The target is a bacterial MoaD/ThiS family protein: MKSLTEVCLFGSLRKILGDLDDLPLQMDLNAPTALPRLLKNLKIPLNRVQVAMVNYRAVSKDTTIHPGDRISLFPKEYPVFADWKDFR

The starting nanobody, numbered sequentially: EVQLVESGGGLVQPGGSLTLSCAASGSISNLYAMAWYRQAPGKKRELVAGITNSGSTGYMDSVKGRFTISRDNAKNSVYLQMNSLRAEDTAVYYCAAIRSLFSDRLYWGQGTLVTVSS

Predicted complex (target, then binder):
């Protein structure tokens, strides 16, 4: 049984797909997927993402997303930097 | 609630130095991070530097090597040491705090003006 994969958008990224709530976008991935491909399918421009996190850890924007991962995406103006490791 | 009070702004010559301070009060025991932003006239507010409750720091590219963010837990204060100042550093500097990265809510100070001019 697979948990849903979640994409959380913060700051200005919330407005890319209209008036989204801060609830995560949820999807049922059936295989590992590269983050750029996942974002292309969601119509989220990767160049607007300053920091990507998977399961509360900063990751490369080229990372592979696995089914059930929790993804958080932060724009340039959000008070977070890529070399911060523990965001809980 | 969280109150943030900036101080230390002023007029300084190019190449000079200035230290900004931000004192935090109120419900501050669980803040995740504090940061400095700046806004020049006619420009969008931009993130300059940040520091987490664990002491991790970060900087925008144009200030790396010139600016240092630090904290004093005893005074509940965060500092921005600005060295080798340039005209493009002229802006109102704002202290900000965030309780959780996932709340998408920032607390703001009122700002302190820094002018770098001959």
């Amino acid at each position: 049984m697979k948990s849903l994969t979640e994409v959380c958008l913060f700051g200005s990224l919330r407005k890319i797909l209209g008036d989204l709530d801060d609830l995560p976008l949820q999807m049922d991935l059936n295989a590992p997927t590269a983050l750029p491909r996942l974002l292309k399918n969601l119509k989220i421009p990767l160049n607007r993402v300053q920091v990507a996190m998977v399961n509360y850890r900063a990751v490369s924007k080229d990372t592979t997303i696995h089914p059930g991962d929790r993804i958080s995406l932060f724009p340039k103006e959000y008070p977070v930097f890529a070399d911060w490791k523990d965001f809980r | 609630e969280v109150q943030l009070v900036e101080s230390g702004g002023g007029l300084v010559q190019p190449g000079g130095s200035l230290t900004l301070s931000c004192a935090a009060s109120g419900s501050i025991s669980n803040l995740y991070a504090m940061a400095w932003y700046r806004q020049a006239p006619g420009k969008k507010r931009e993130l300059v530097a940040g520091i987490t409750n664990s002491g991790s720091t970060g900087y925008m590219d144009s200030v790396k090597g010139r600016f240092t963010i630090s904290r004093d837990n005893a005074k509940n204060s965060v500092y921005l040491q600005m060295n080798s100042l340039r005209a493009e550093d002229t802006a109102v500097y704002y202290c900000a705090a965030i309780r959780s990265l996932f709340s998408d809510r920032l607390y703001w100070g009122q700002g302190t003006l820094v002018t770098v001019s001959s």

All structures and binding effects here came from computational prediction, not laboratory measurement.

## Variant 1: G58V/S100M

Binder G58 grazed target F81 and W84, while S100 brushed target Y78. The predicted outcome was a steep decline in binding. No reliable pose emerged, possibly because valine crowded the aromatic rings, though neither substitution was isolated.

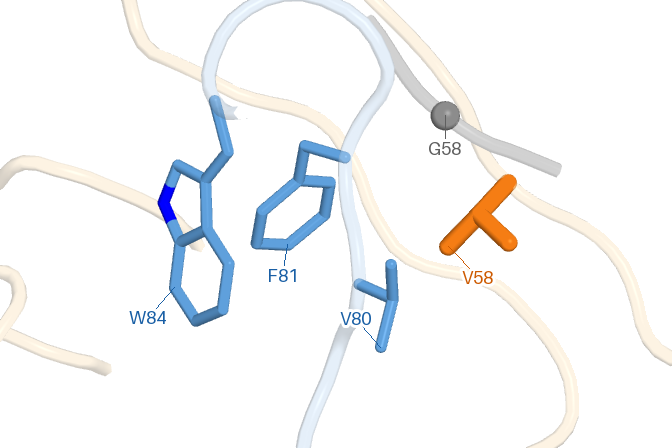
G58V near target V80, F81 and W84, with the old side chain gray, the new one orange and target residues blue. Throughout, dashed lines are the polar contacts of just the one model drawn; the text goes by what most predictions agree on, which may be fewer bonds.

## Variant 2: T57Y/D104L

The backbones of binder T57 and D104 hydrogen-bonded to target W84 and Y78, respectively. With both replaced, binding was expected to weaken. The complex was uncertain, but new side chains may have shifted those backbones.

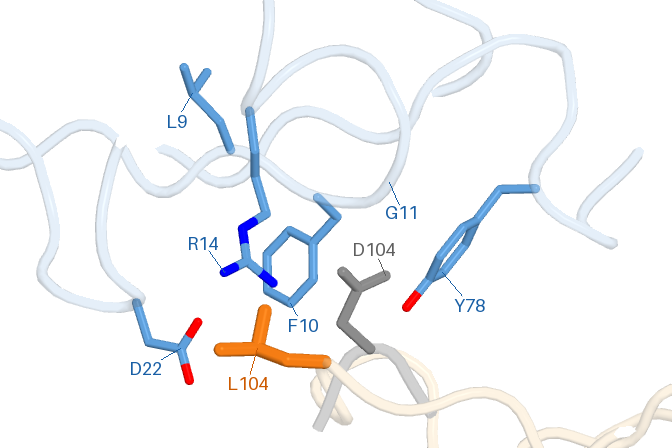
D104L near target G11, R14 and Y78.

## Variant 3: F102W

In CDR3, F102 sat against target F10, M53, Y56 and F74. The binder bearing tryptophan outperformed the starting design in prediction and became the current lead. W102 kept those partners and reached target R88, hydrogen-bonding to its backbone. The larger ring probably covered this hydrophobic patch more fully.

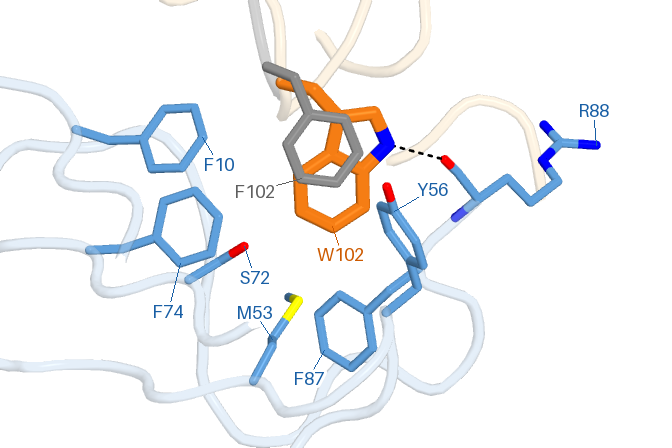
F102W among target F10, M53, Y56, F74 and R88.

## Variant 4: A33F/T57M/G58M/S103R

Binder A33, T57 and G58 all bordered target W84, and S103 skimmed target Y78. This variant showed sharply reduced predicted binding. It had no dependable pose, and three larger side chains may have left W84 too little room.

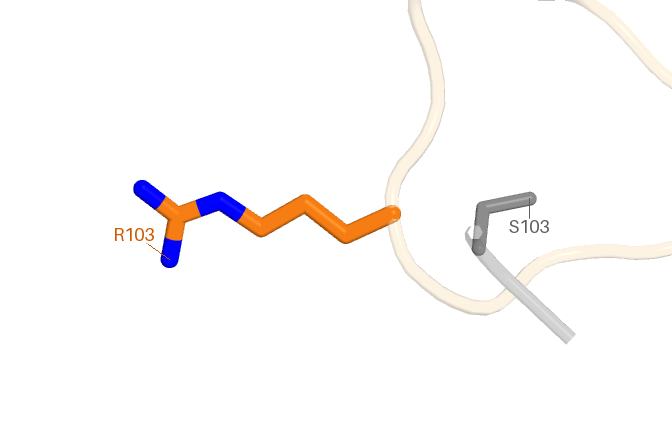
S103R, overlaid on the earlier design's pose.

## Variant 5: Y59V/I98Y/L101N/D104Y

Binder Y59 grazed target F81, I98 met Y78 and P79, and L101 met V80 and F87. In the current lead, D104 also formed a salt bridge with target R14. What these substitutions did, basically, was cut modelled binding severely. The pose was unresolved; losing both charge pairing and hydrophobic packing was a plausible cause.

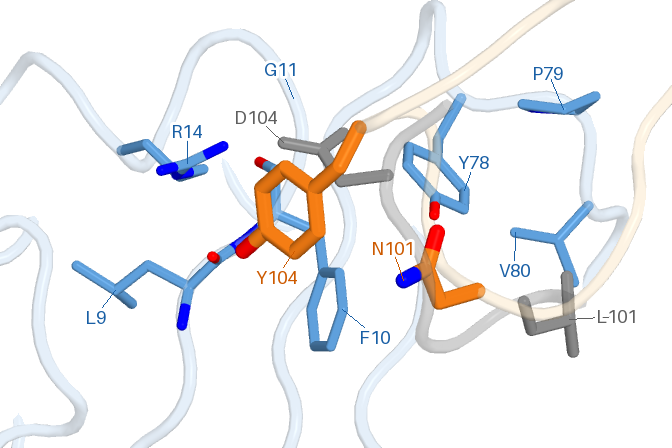
D104Y and L101N on the earlier pose, near target R14, Y78 and V80.

## Variant 6: Y32F/L101W

In CDR1, Y32 touched target W84 and hydrogen-bonded to the D86 backbone; binder L101 lay against target V80 and F87. The computed result was a large decline. W101 reached target Y56 and F74, while binder W102 lost both, along with M53. The adjacent tryptophans apparently competed for one patch, which F32's new packing on target D86 and F87 did not offset.

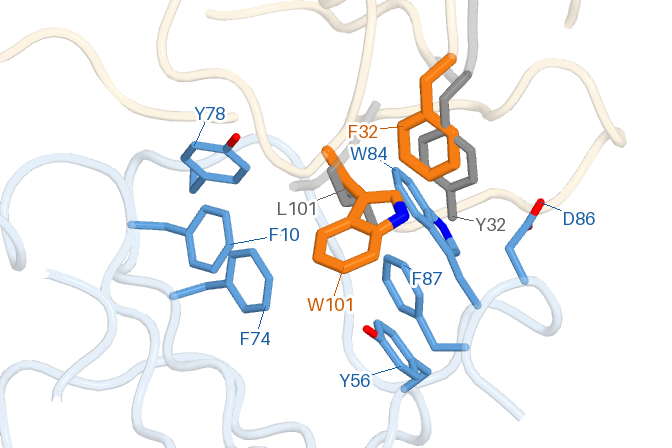
L101W and Y32F with target Y56, F74, W84 and F87.

## Variant 7: L106I

L106 in CDR3 rested on target P79. When it became isoleucine, binding was predicted to weaken greatly. I106 moved to target Y78, and binder D104 lost its backbone bond there. In this setting, branching nearer the backbone may have displaced the loop, outweighing contacts gained by binder Y37 and T52.

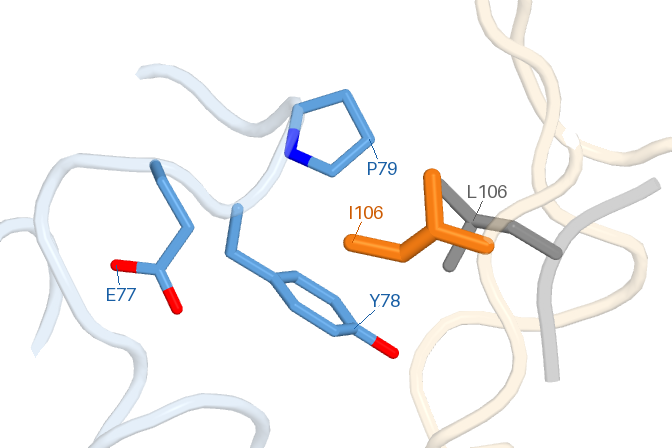
L106I beside target E77, Y78 and P79.

## Variant 8: T52D/I98N

Binder T52 contacted target W84, and I98 covered target Y78 and P79. The resulting binder fell far behind the current lead in prediction. No trustworthy pose emerged; burying charged or polar groups against these rings would probably cost favorable interactions with water.

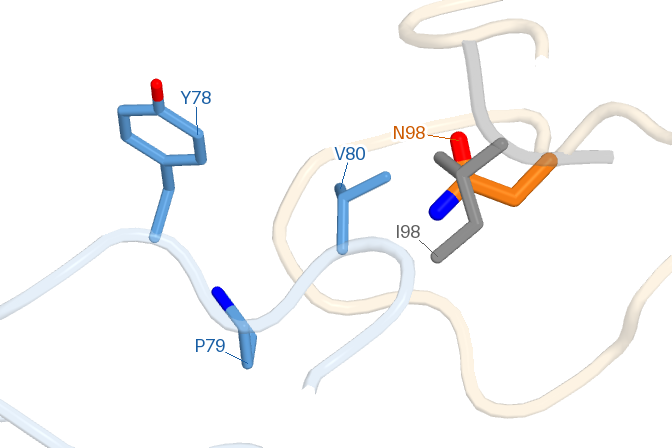
I98N near target Y78, P79 and V80.

## Variant 9: T52L/S56A/L101I/W102F

Binder T52 and S56 flanked target W84, L101 touched target V80 and F87, and W102 occupied the patch around target F74. The variant showed much poorer computed binding and could not be placed reliably. Undoing the helpful tryptophan probably contributed.

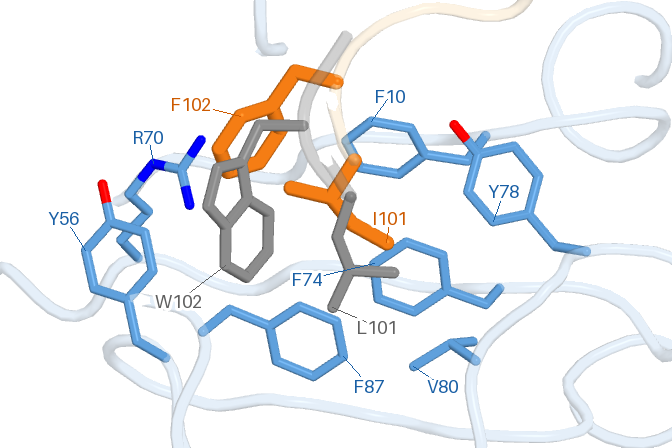
W102F and L101I near target F10, Y56, F74 and V80.

## Variant 10: S103M

S103 in CDR3 made only glancing contact with target Y78. Methionine alone reduced predicted binding drastically, leaving no credible pose. The contacts did not explain this, although the loop may need a small or polar residue here.

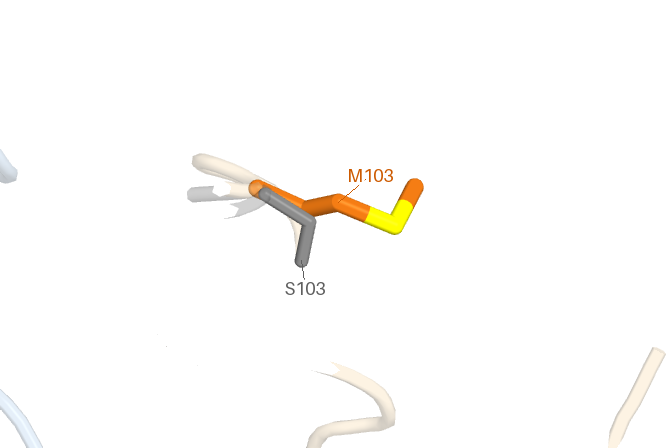
S103M, superimposed on the earlier design's pose.

## Variant 11: Y32S/T52D/Y59F/S100G

Binder Y32 and T52 leaned on target W84, while Y59 and S100 brushed target F81 and Y78, respectively. The expected outcome was a major decline. With the pose uncertain, I could only suspect lost packing around W84 or a floppier CDR3.

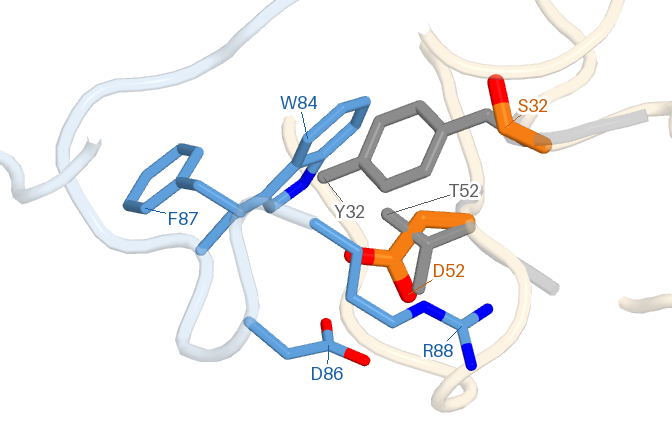
Y32S and T52D on the earlier pose, near target W84, D86 and F87.

## Variant 12: S56D/G58P

In CDR2, S56 contacted target W84 and G58 lay at its edge. With these substitutions, binding was expected to weaken markedly. No convincing complex formed. Aspartate may have repelled target D83 or D86, and proline may have strained the backbone.

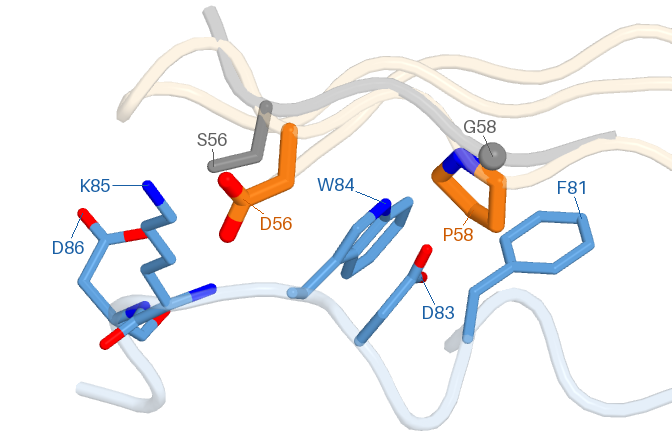
S56D and G58P on the earlier pose, near target D83, W84 and D86.

## Variant 13: T52I/N53S/L101V/D104P

Binder T52 touched target W84, N53 grazed target R88, and the L101 and D104 backbones bonded to target Y78. This binder badly underperformed the current lead in prediction. Its placement was unreliable, perhaps partly because proline has neither a backbone NH nor a charge to pair with target R14.

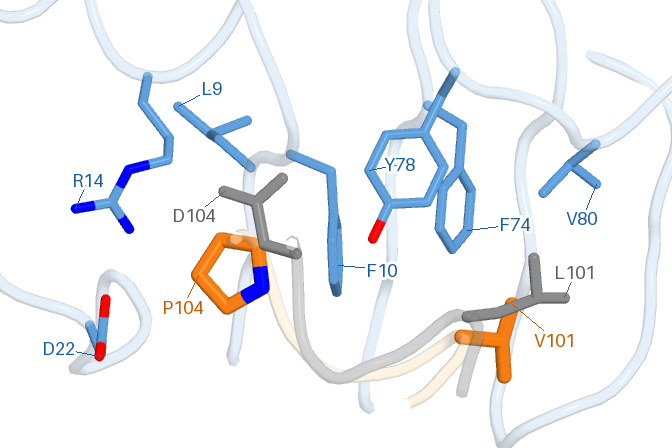
L101V and D104P near target R14, Y78 and V80.

## Variant 14: N53E/S56E/S103I/D104E

Binder N53 and S103 lightly touched target R88 and Y78, respectively; S56 met target W84, and D104 paired with target R14. The variant showed greatly reduced modelled binding and no settled pose. Keeping the charge at 104 was not enough, possibly because glutamate's reach or the bulk at 103 disturbed the loop.

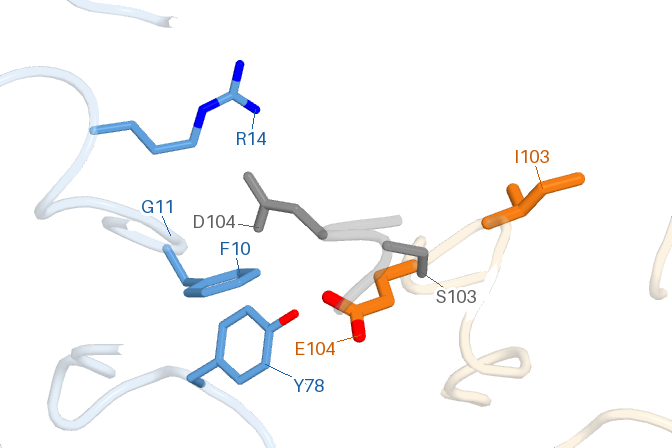
D104E and S103I on the earlier pose, near target G11, R14 and Y78.

## Variant 15: G50L/D104L

Binder G50 skimmed target F81 and W84, while D104 engaged target G11, R14 and Y78. The two leucines lowered predicted binding steeply. The geometry was uncertain, but leucine cannot form the salt bridge and may have been too bulky at 50.

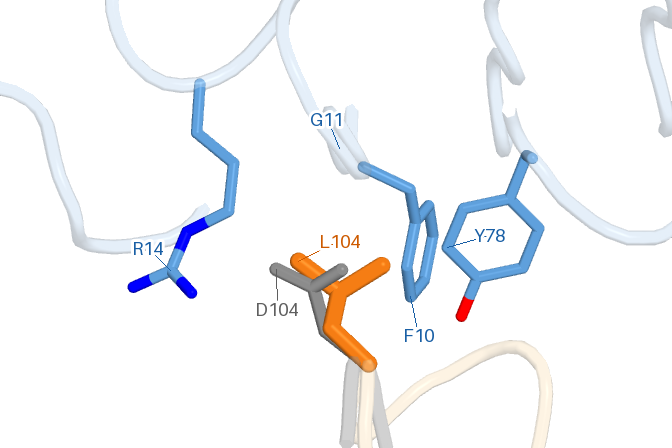
D104L on the earlier pose, beside target G11, R14 and Y78.

## Variant 16: Y59L/I98T/L101I/L106I

Binder Y59 grazed target F81, I98 and L106 shared target P79, and L101 touched target V80 and F87. The predicted outcome was an improvement, and all four substitutions joined F102W in the current lead.

I101 kept its predecessor's partners, adding target M53 and a backbone bond to target R88. T98 made little contact, and L59 stayed peripheral. Unlike in variant 7, I106 remained on P79, and binder S103 took over D104's backbone bond to target Y78. The smaller T98 may have let the loop accommodate I106, but no substitution could be credited individually.

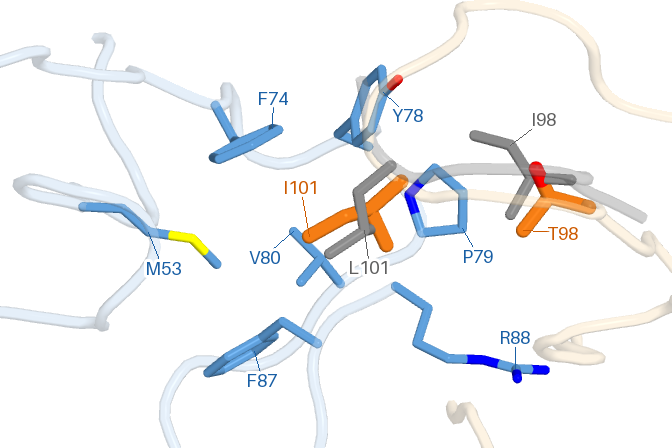
L101I and I98T with target M53, P79, V80, F87 and R88.

## Variant 17: Y32F/S54R

Binder Y32 now contacted target W84, D86, F87 and R88, and both it and S54 hydrogen-bonded to D86. With the pair applied, binding was expected to strengthen, so both were kept.

Those hydrogen bonds disappeared, and R54 scarcely reached D86. However, F32 retained all its packing partners except R88, binder T52 bonded to D86, and W102 exchanged target R88 for F87. The gain plausibly came from this rearrangement, since no new salt bridge appeared.

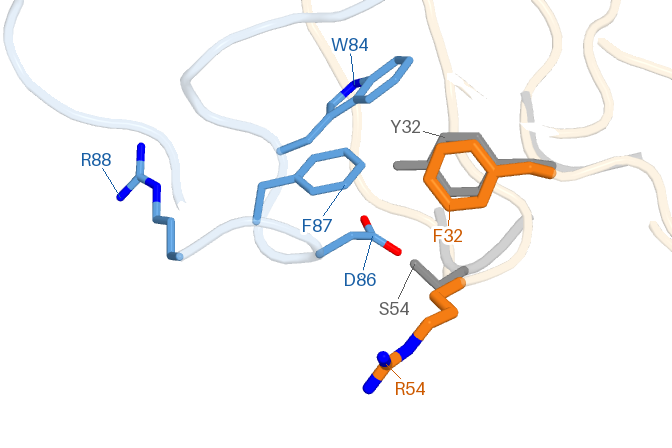
Y32F and S54R near target W84, D86, F87 and R88.

## What the predictions favored

Variant 17 was best overall, predicted to bind far better than the start. It carried Y32F/S54R/Y59L/I98T/L101I/F102W/L106I: EVQLVESGGGLVQPGGSLTLSCAASGSISNLFAMAWYRQAPGKKRELVAGITNRGSTGLMDSVKGRFTISRDNAKNSVYLQMNSLRAEDTAVYYCAATRSIWSDRIYWGQGTLVTVSS

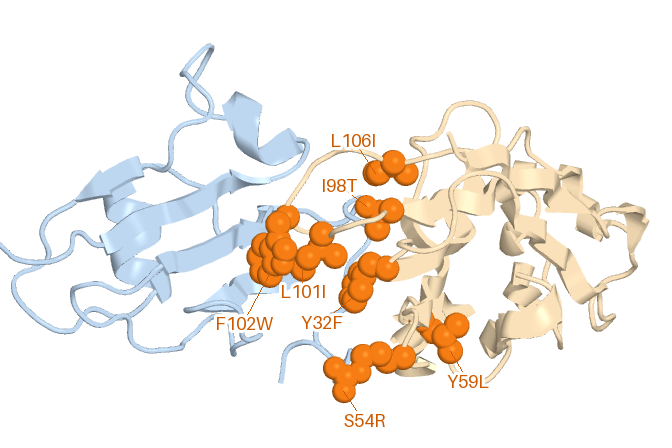
The final complex, with the target pale blue, the binder pale orange and side chains changed from the start as orange spheres.

In CDR3, the predictions favored tryptophan at 102 against target F10, M53, Y56 and F74, the only gain isolated to one substitution. Around it they favored aliphatic residues at 101 for target V80 and F87 and at 106 for target P79, serine at 103, and aspartate at 104 for target R14, with the loop's backbone bonded to target Y78.

Target W84 was best surrounded by an aromatic at binder position 32 and small residues at 33, 52 and 56, the last two offering hydroxyls to target D86. Framework Y37 and L47, never varied, held the target's E77 backbone and its P79 and F81, respectively.

The predictions argued against bulk at binder position 103 and against L106I alone. Less certainly, because these came in combinations, they disfavored a second tryptophan at 101, replacing D104, enlarging G50 or G58, and acidic residues at 52 or 56.